The target was a YCII-related domain-containing protein, possibly one domain of a larger chain, and the site on it consisted mostly of loops bordered by helix and strand. The binder was a nanobody, numbered here sequentially rather than by an antibody scheme. All structures and binding effects were computed, so however reasonable they look, none is a measurement.

Target sequence: MAVFAVTYVYAPDPARLDAFRPEHRAFLGALHDAGSVVVSGPLPAADGVGGALLIVEAPDADAAAALLDDDPFRREGLVAERVVRAWVPVIGSLGR

Starting nanobody: EVQLVESGGGLVQAGGSLRLSCVASGIDVSTSLLAWYRQPPGNERDWVATIYKKYTSYADSVKGRFTVSRDNAKNTLYLQMNSLEPEDTATYYCWDIKRRIWGQGTLVTVSS

Predicted starting complex, target first:
């Protein structure tokens, strides 16, 4: 198992983001309960769009992406960009 | 090579309208995350509007007066500016968010 930093840039549609956010959070919550999502949180808005950082455990980058493919935000076309990158934590800890 | 070229700026009286164009090359505006920014004289660049596919968002100061749109056949982004105020005086830029590329800008001057 490896760790991946996944970043989202959202579509500029705050009304639809707000409408689907409960389903999105429930989706990520289930992945967190299963141990696949370590931590997730929003990135502050820039250029009139929001974003997110997700820290995901998976065997490889393709598996990390596959875990997130069913995200209601992605299904609704609200994720304008997704980048998956391997990450090795060295200093500090998450969620403390 | 990605290029963004703005045009349509000029002098307009308060209350008037103006339509800016941003012609893109090297990208497809129909699938790109693009924004309009403006830089008032002596100030920093301020975000105006963002478009991605059918989705748009606007700064509070321009909501209801400005409309961003695009023509996919011409690979061109537009900013329709209505009910212009002197405070809208600025150089207007289009911005490719993903590639971090600016256009050269087009000056809009709104006289009172």
């Amino acid at each position: 198992m490896a760790v991946f930093a996944v970043t989202y840039v959202y579509a500029p549609d705050p009304a639809r983001l707000d409408a689907f956010r409960p389903e999105h959070r429930a989706f990520l919550g289930a992945l967190h309960d299963a141990g696949s999502v370590v931590v997730s949180g929003p990135l502050p808005a820039a250029d009139g769009v929001g974003g997110a950082l997700l820290i995901v455990e998976a065997p490889d980058a393709d598996a990390a992406a596959a875990l997130l493919d069913d995200d209601p935000f992605r299904r609704e076309g609200l994720v304008a960009e997704r980048v998956v990158r391997a990450w090795v934590p060295v200093i500090g800890s998450l969620g403390r | 090579e990605v290029q963004l070229v703005e045009s349509g700026g000029g002098l307009v009286q308060a209350g008037g309208s103006l339509r800016l164009s941003c012609v893109a090359s090297g990208i497809d505006v129909s699938t790109s995350l693009l924004a309009w920014y403006r830089q008032p004289p002596g100030n920093e660049r301020d975000w105006v509007a963002t478009i991605y596919k059918k989705y748009t968002s606007y700064a509070d100061s321009v909501k209801g007066r400005f409309t961003v749109s695009r023509d996919n056949a011409k690979n061109t982004l537009y900013l329709q500016m209505n009910s212009l105020e002197p405070e809208d005086t600025a150089t207007y830029y289009c911005w490719d968010i993903k590639r971090r590329i600016w256009g050269q800008g087009t000056l809009v001057t709104v006289s009172s």

One part of the site ran from the target's V9 through A11, P12 and D13 to the helical P14 and R16. A second was the loop D47, G48 and V49, and a third stretched from E76 to E81, including the nonpolar L78, V79 and A80.

In the starting model, the binder's L33 in CDR1 and its T50, Y52, Y55 and S57 in CDR2 gathered around the target's P12. The target's D47 was hydrogen-bonded by the binder's framework residues Y37 and W47, by T50, and by W95 in CDR3. Also in CDR3, I97 lay against the target's D47 and K98 against its E81. Each trial mutated the binder and was compared with the working design, the best one up to that point.

Trial 1 made the mutation T56→N in CDR2, and the variant ranked about level with the starting design. Threonine had only grazed the target's P12, whereas asparagine formed a hydrogen bond with it, backbone to backbone. Such a bond does not use the side chain, and gaining it brought no apparent advantage.

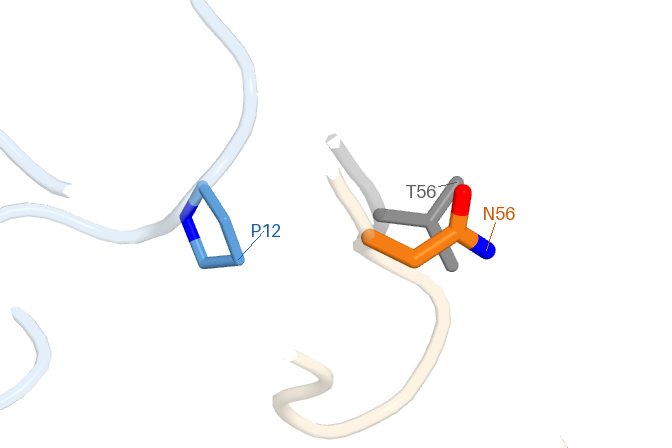
T56→N beside the target's P12, with the old side chain in gray, the new one in orange and target residues in blue. Each close-up shows one of several predicted models, with close polar atoms joined by dashes; the text goes by what most predictions agree on, which may be fewer bonds.

Trial 2 introduced T50→D in CDR2, which ranked worse. Threonine had rested against the target's P12 and hydrogen-bonded to the backbone of its D47. With aspartate, the complex could not be modelled reliably. A plausible reading is that a negative charge was unwelcome between a nonpolar proline ring and an acidic loop.

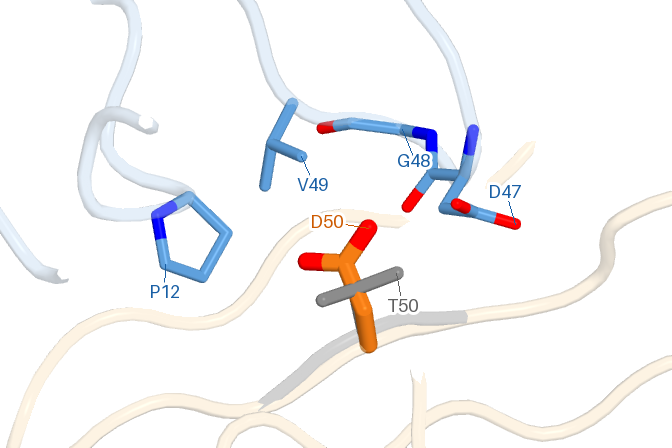
T50→D, overlaid on the earlier pose, with the target's P12, D47, G48 and V49.

In trial 3, the CDR3 mutation I97→Y was predicted to impair binding. Isoleucine had lain against the target's D47, and the tyrosine variant had no dependable placement. Its long, rigid ring may have fitted poorly where a compact aliphatic group had been.

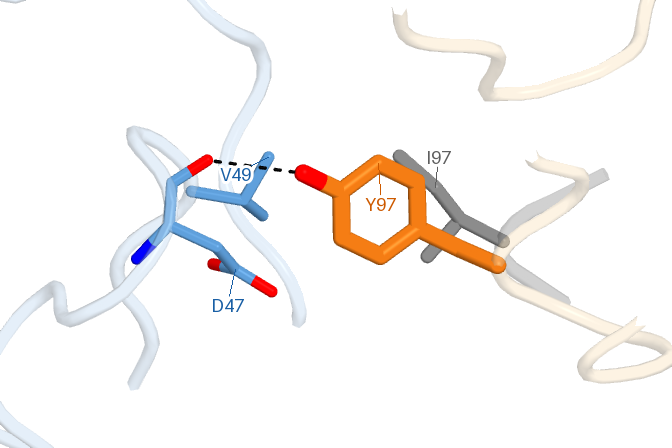
I97→Y near the target's D47 and V49.

Trial 4 tested T50→R, which scored below the working design. Arginine might seem a natural partner for the target's D47, but threonine's bond had been to that residue's backbone, and no convincing pose emerged to replace it or the P12 contact. Since both charges had fared poorly, the position probably suited a small, neutral side chain.

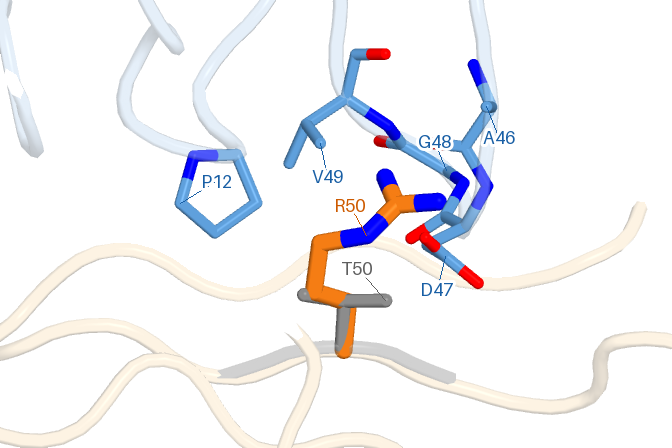
T50→R, overlaid on the earlier pose, with the target's P12 and A46 through V49.

With S57→P in CDR2, trial 5 ranked lower. Serine had touched the target's P12 and hydrogen-bonded to the backbone of G48, linking two parts of the site. The proline variant's position was uncertain. Proline has neither a hydroxyl nor a backbone NH, and it restricts the chain's shape, any of which could have disturbed that link.

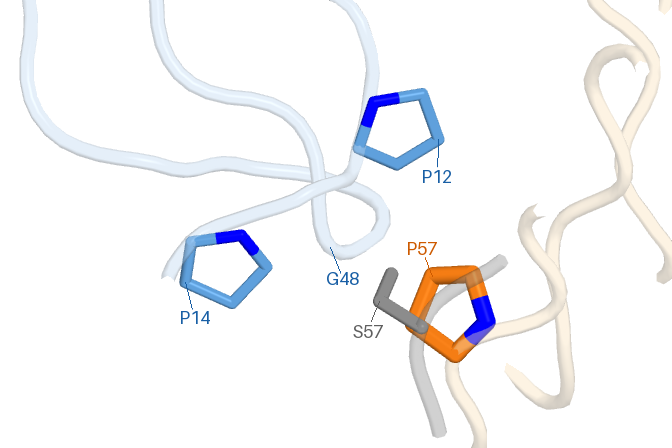
S57→P with the target's P12, P14 and G48.

Trial 6 combined Y52→W and T56→I, both in CDR2, and ranked far better. Tryptophan met the same target residues as tyrosine had, A11, P12 and A80, while isoleucine, like threonine, only brushed P12. The contacts alone therefore did not explain the gain. The broader indole ring may have covered this nonpolar patch more fully, but neither mutation was tested alone, so the credit belonged to the pair. Both entered the working design.

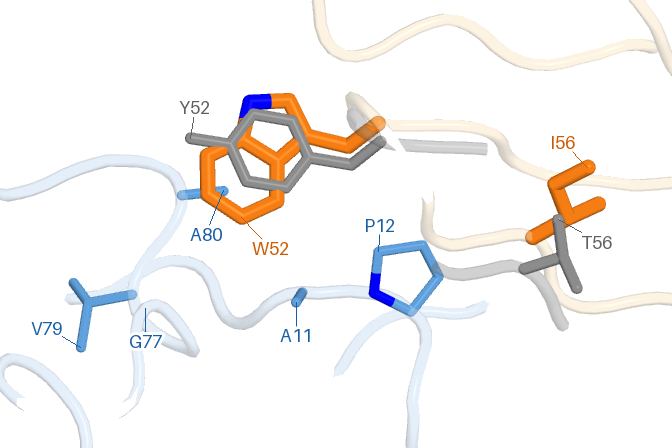
Y52→W and T56→I with the target's A11, P12, G77, V79 and A80.

Trial 7 made W52→T, and the variant scored far below the working design. Tryptophan had spanned the target's A11, P12 and A80, and with threonine no trustworthy complex was obtained. A short side chain presumably could not bridge these two stretches of the target as either aromatic ring had.

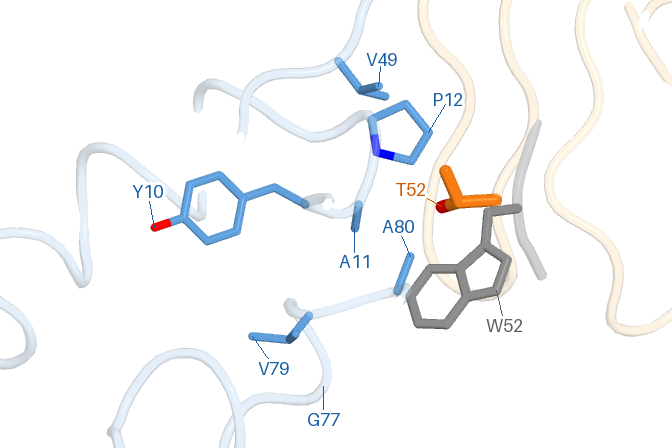
W52→T, overlaid on the earlier pose, with target residues including A11, P12, V79 and A80.

Trial 8 paired L33→Q in CDR1 with I97→T in CDR3 and was predicted to impair binding greatly. In the working design, leucine had lightly touched the target's V9, P12 and A80, and isoleucine had rested on D47. The variant could not be placed with confidence. Both mutations exchanged a hydrocarbon side chain for a more polar one, which may have weakened the packing, though their effects could not be separated.

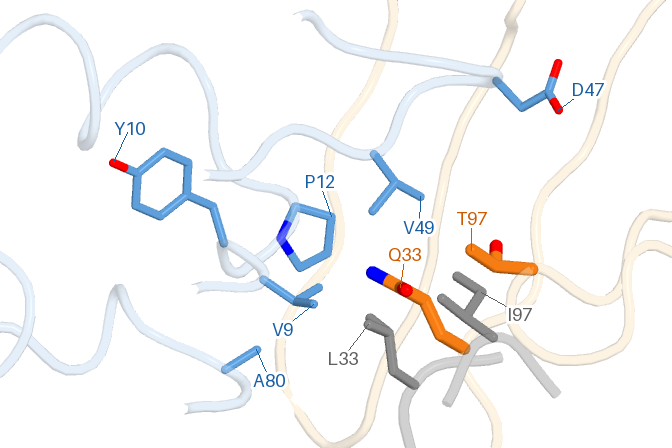
L33→Q and I97→T with target residues including V9, P12, D47 and A80.

In trial 9, Y55→T in CDR2 ranked about the same, and the working design was unchanged. Tyrosine had contacted the target's A11, P12 and D13, and threonine kept the latter two. Unlike position 52, this position could apparently give up its ring at little cost.

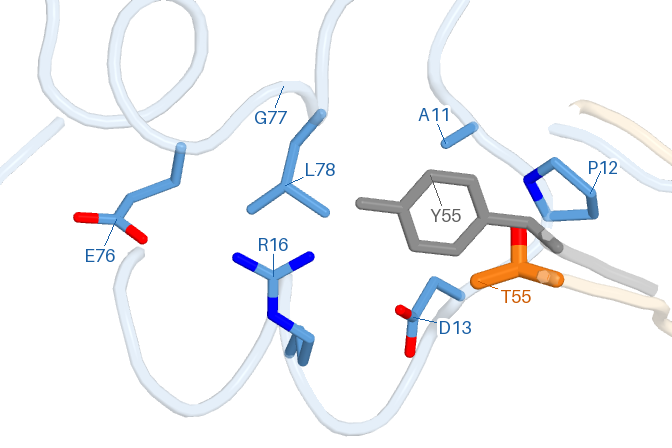
Y55→T with target residues including A11, P12, D13 and R16.

Trial 10 tried Y55→F, which was predicted to improve binding. Phenylalanine retained the target's A11, P12 and D13 and added L78, while the binder's W52 gained a contact with V79. Tyrosine's hydrogen bond to the target's R16, seen in the starting model, was already absent from the working design. Removing a hydroxyl with no partner on the target may have let the ring settle more comfortably against nonpolar surface. F55 was carried forward.

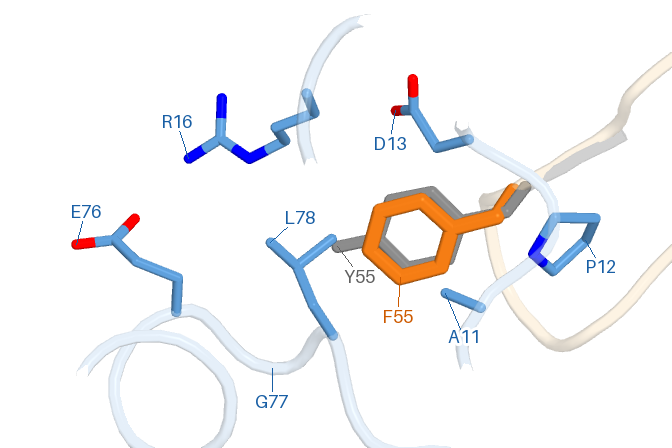
Y55→F with target residues including A11, P12, D13, R16 and L78.

Trial 11 brought I56→L and S57→V together, and the result ranked alongside the working design. Leucine formed a backbone hydrogen bond with the target's P12, which isoleucine had only skimmed. Serine's sole contact by this stage was P12, and valine extended that to P14. As in trial 1, added contacts did not amount to a predicted gain, and neither mutation was kept.

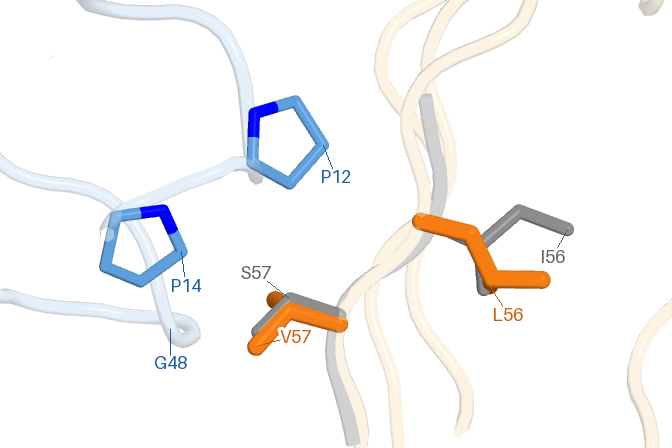
I56→L and S57→V with the target's P12, P14 and G48.

In trial 12, S57→N ranked higher. Where serine had simply touched the target's P12, asparagine lay against both P12 and P14, made a backbone-to-backbone hydrogen bond with P12, and bonded to the backbone of G48. Valine had also reached P14, so the likelier advantage was a compact amide that could combine packing with hydrogen bonding, restoring the link to G48 seen at the start. N57 joined the working design.

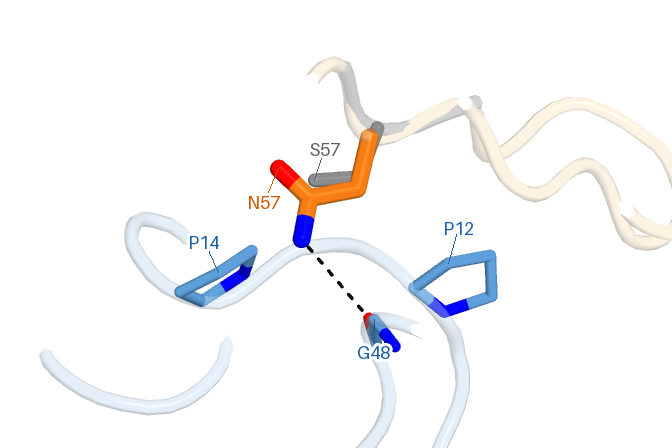
S57→N with the target's P12, P14 and G48.

Trial 13 made I51→L in CDR2 and I97→S in CDR3, and it ranked far worse. I51 had been at the margin of the target's P12, I97 had pressed against D47, and the variant gave no reliable pose. Serine offered much less packing surface, but leucine's different branching could also have unsettled CDR2, so the cause remained open.

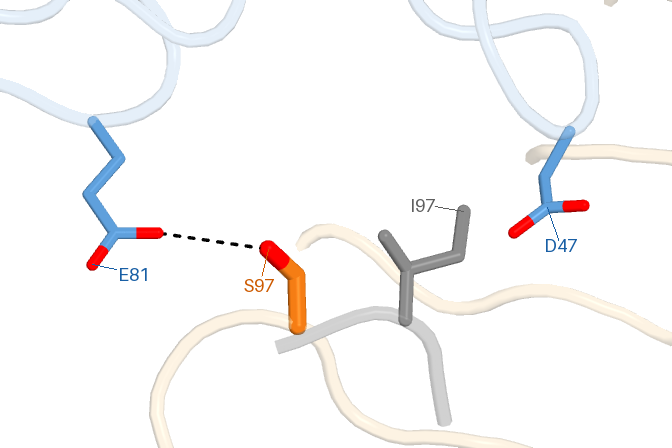
I97→S with the target's D47 and E81.

Trial 14 made the single mutation I97→N, which scored far below the working design. Asparagine gave up isoleucine's contact with the target's D47 and hydrogen-bonded to E81 instead. Elsewhere, the binder's L33 and T50 picked up the target's V49, and W52 picked up G77. However, T50 lost its bond to the D47 backbone, and N57 lost both its backbone bond with P12 and its contact with P14.

A new hydrogen bond in CDR3 thus came with losses across CDR2, as though the whole binder had shifted. Together with the tyrosine result, this suggested that a medium-sized aliphatic side chain at 97 helped to seat the interface.

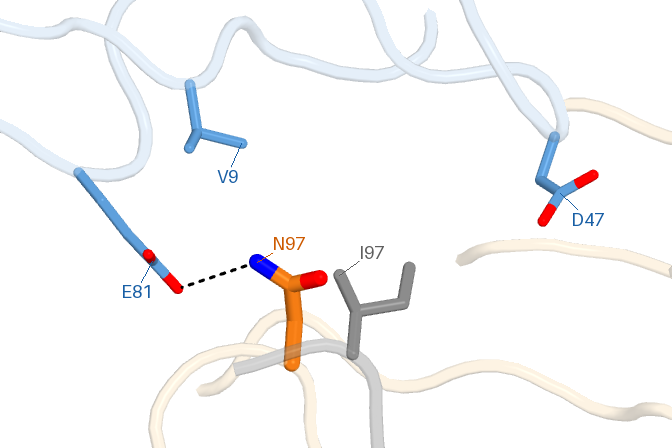
I97→N with the target's V9, D47 and E81.

With I51→L and N57→M, trial 15 ranked far lower. No well-defined complex remained to show what became of I51's light touch on the target's P12 or N57's contacts with P12, P14 and G48. Methionine is longer than asparagine and lacks its hydrogen-bonding amide, which may have mattered. Yet I51→L had now appeared in two poorly ranked pairs and never alone, so it was also a candidate.

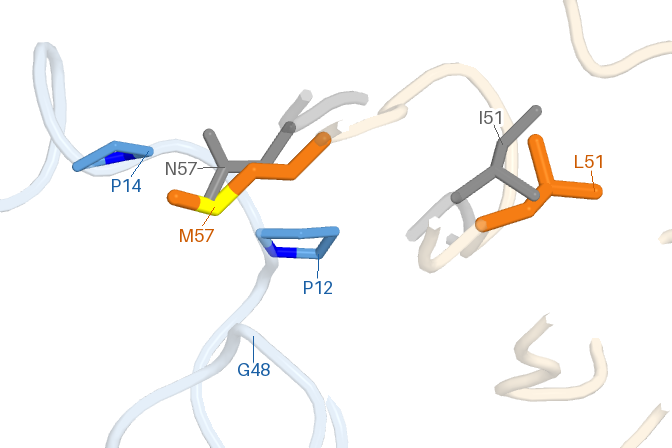
I51→L and N57→M with the target's P12, P14 and G48.

Trial 16 made W52→Y and F55→Y, restoring both original tyrosines, and ranked worse. Position 52 kept the target's A11, P12 and A80 but lost V79, and the binder's N57 lost its backbone bond with P12. Y55 touched the same residues as phenylalanine, including L78, so reaching L78 could not by itself explain the gain in trial 10. The result was consistent with a preference for rings without hydroxyls here, although it did not isolate either position.

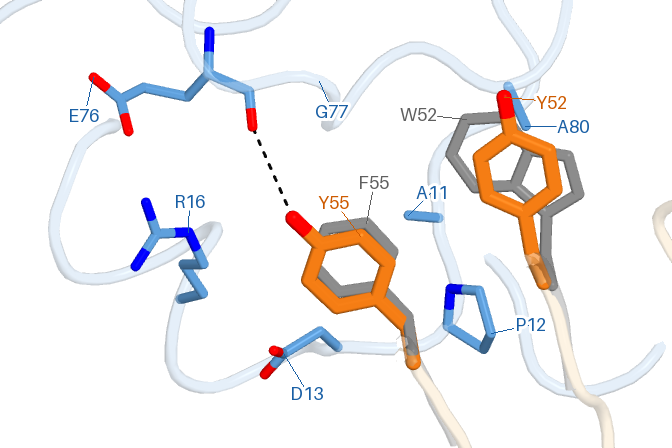
W52→Y and F55→Y with target residues including A11, P12, D13 and A80.

The best design overall was that of trial 12, carrying Y52→W, Y55→F, T56→I and S57→N. It ranked far above the starting nanobody, and its interface was predicted with confidence.

Final nanobody: EVQLVESGGGLVQAGGSLRLSCVASGIDVSTSLLAWYRQPPGNERDWVATIWKKFINYADSVKGRFTVSRDNAKNTLYLQMNSLEPEDTATYYCWDIKRRIWGQGTLVTVSS

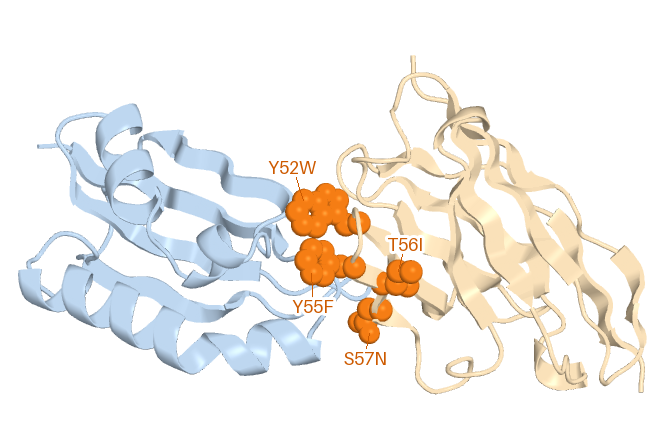
The whole final complex, with the target in pale blue, the binder in pale orange and the side chains that differ from the start as orange spheres.

For this target, the predictions favored a binder that enclosed P12 with CDR2 while holding the D47 loop. They favored a large aromatic at binder position 52, with tryptophan covering the target's A11, P12, V79 and A80, and phenylalanine at 55 beside it. Position 57 did best with asparagine, which linked the target's P12 and P14 to the backbone of G48, while position 56 appeared more tolerant. Around the target's D47, the preferred residues were small, neutral threonine at 50 and aliphatic isoleucine at 97. The binder's Y37, W47 and W95 also hydrogen-bonded to D47, and K98 lay against the target's E81, but these were never varied.

The predictions argued against a charge of either sign at 50, a small side chain at 52, proline at 57, and tyrosine or a small polar residue at 97. L33→Q, I51→L and N57→M deserved caution, though each was seen only in a pair. Throughout, extra contacts were no guarantee of a better rank, and the favored designs preserved the hold on both P12 and D47.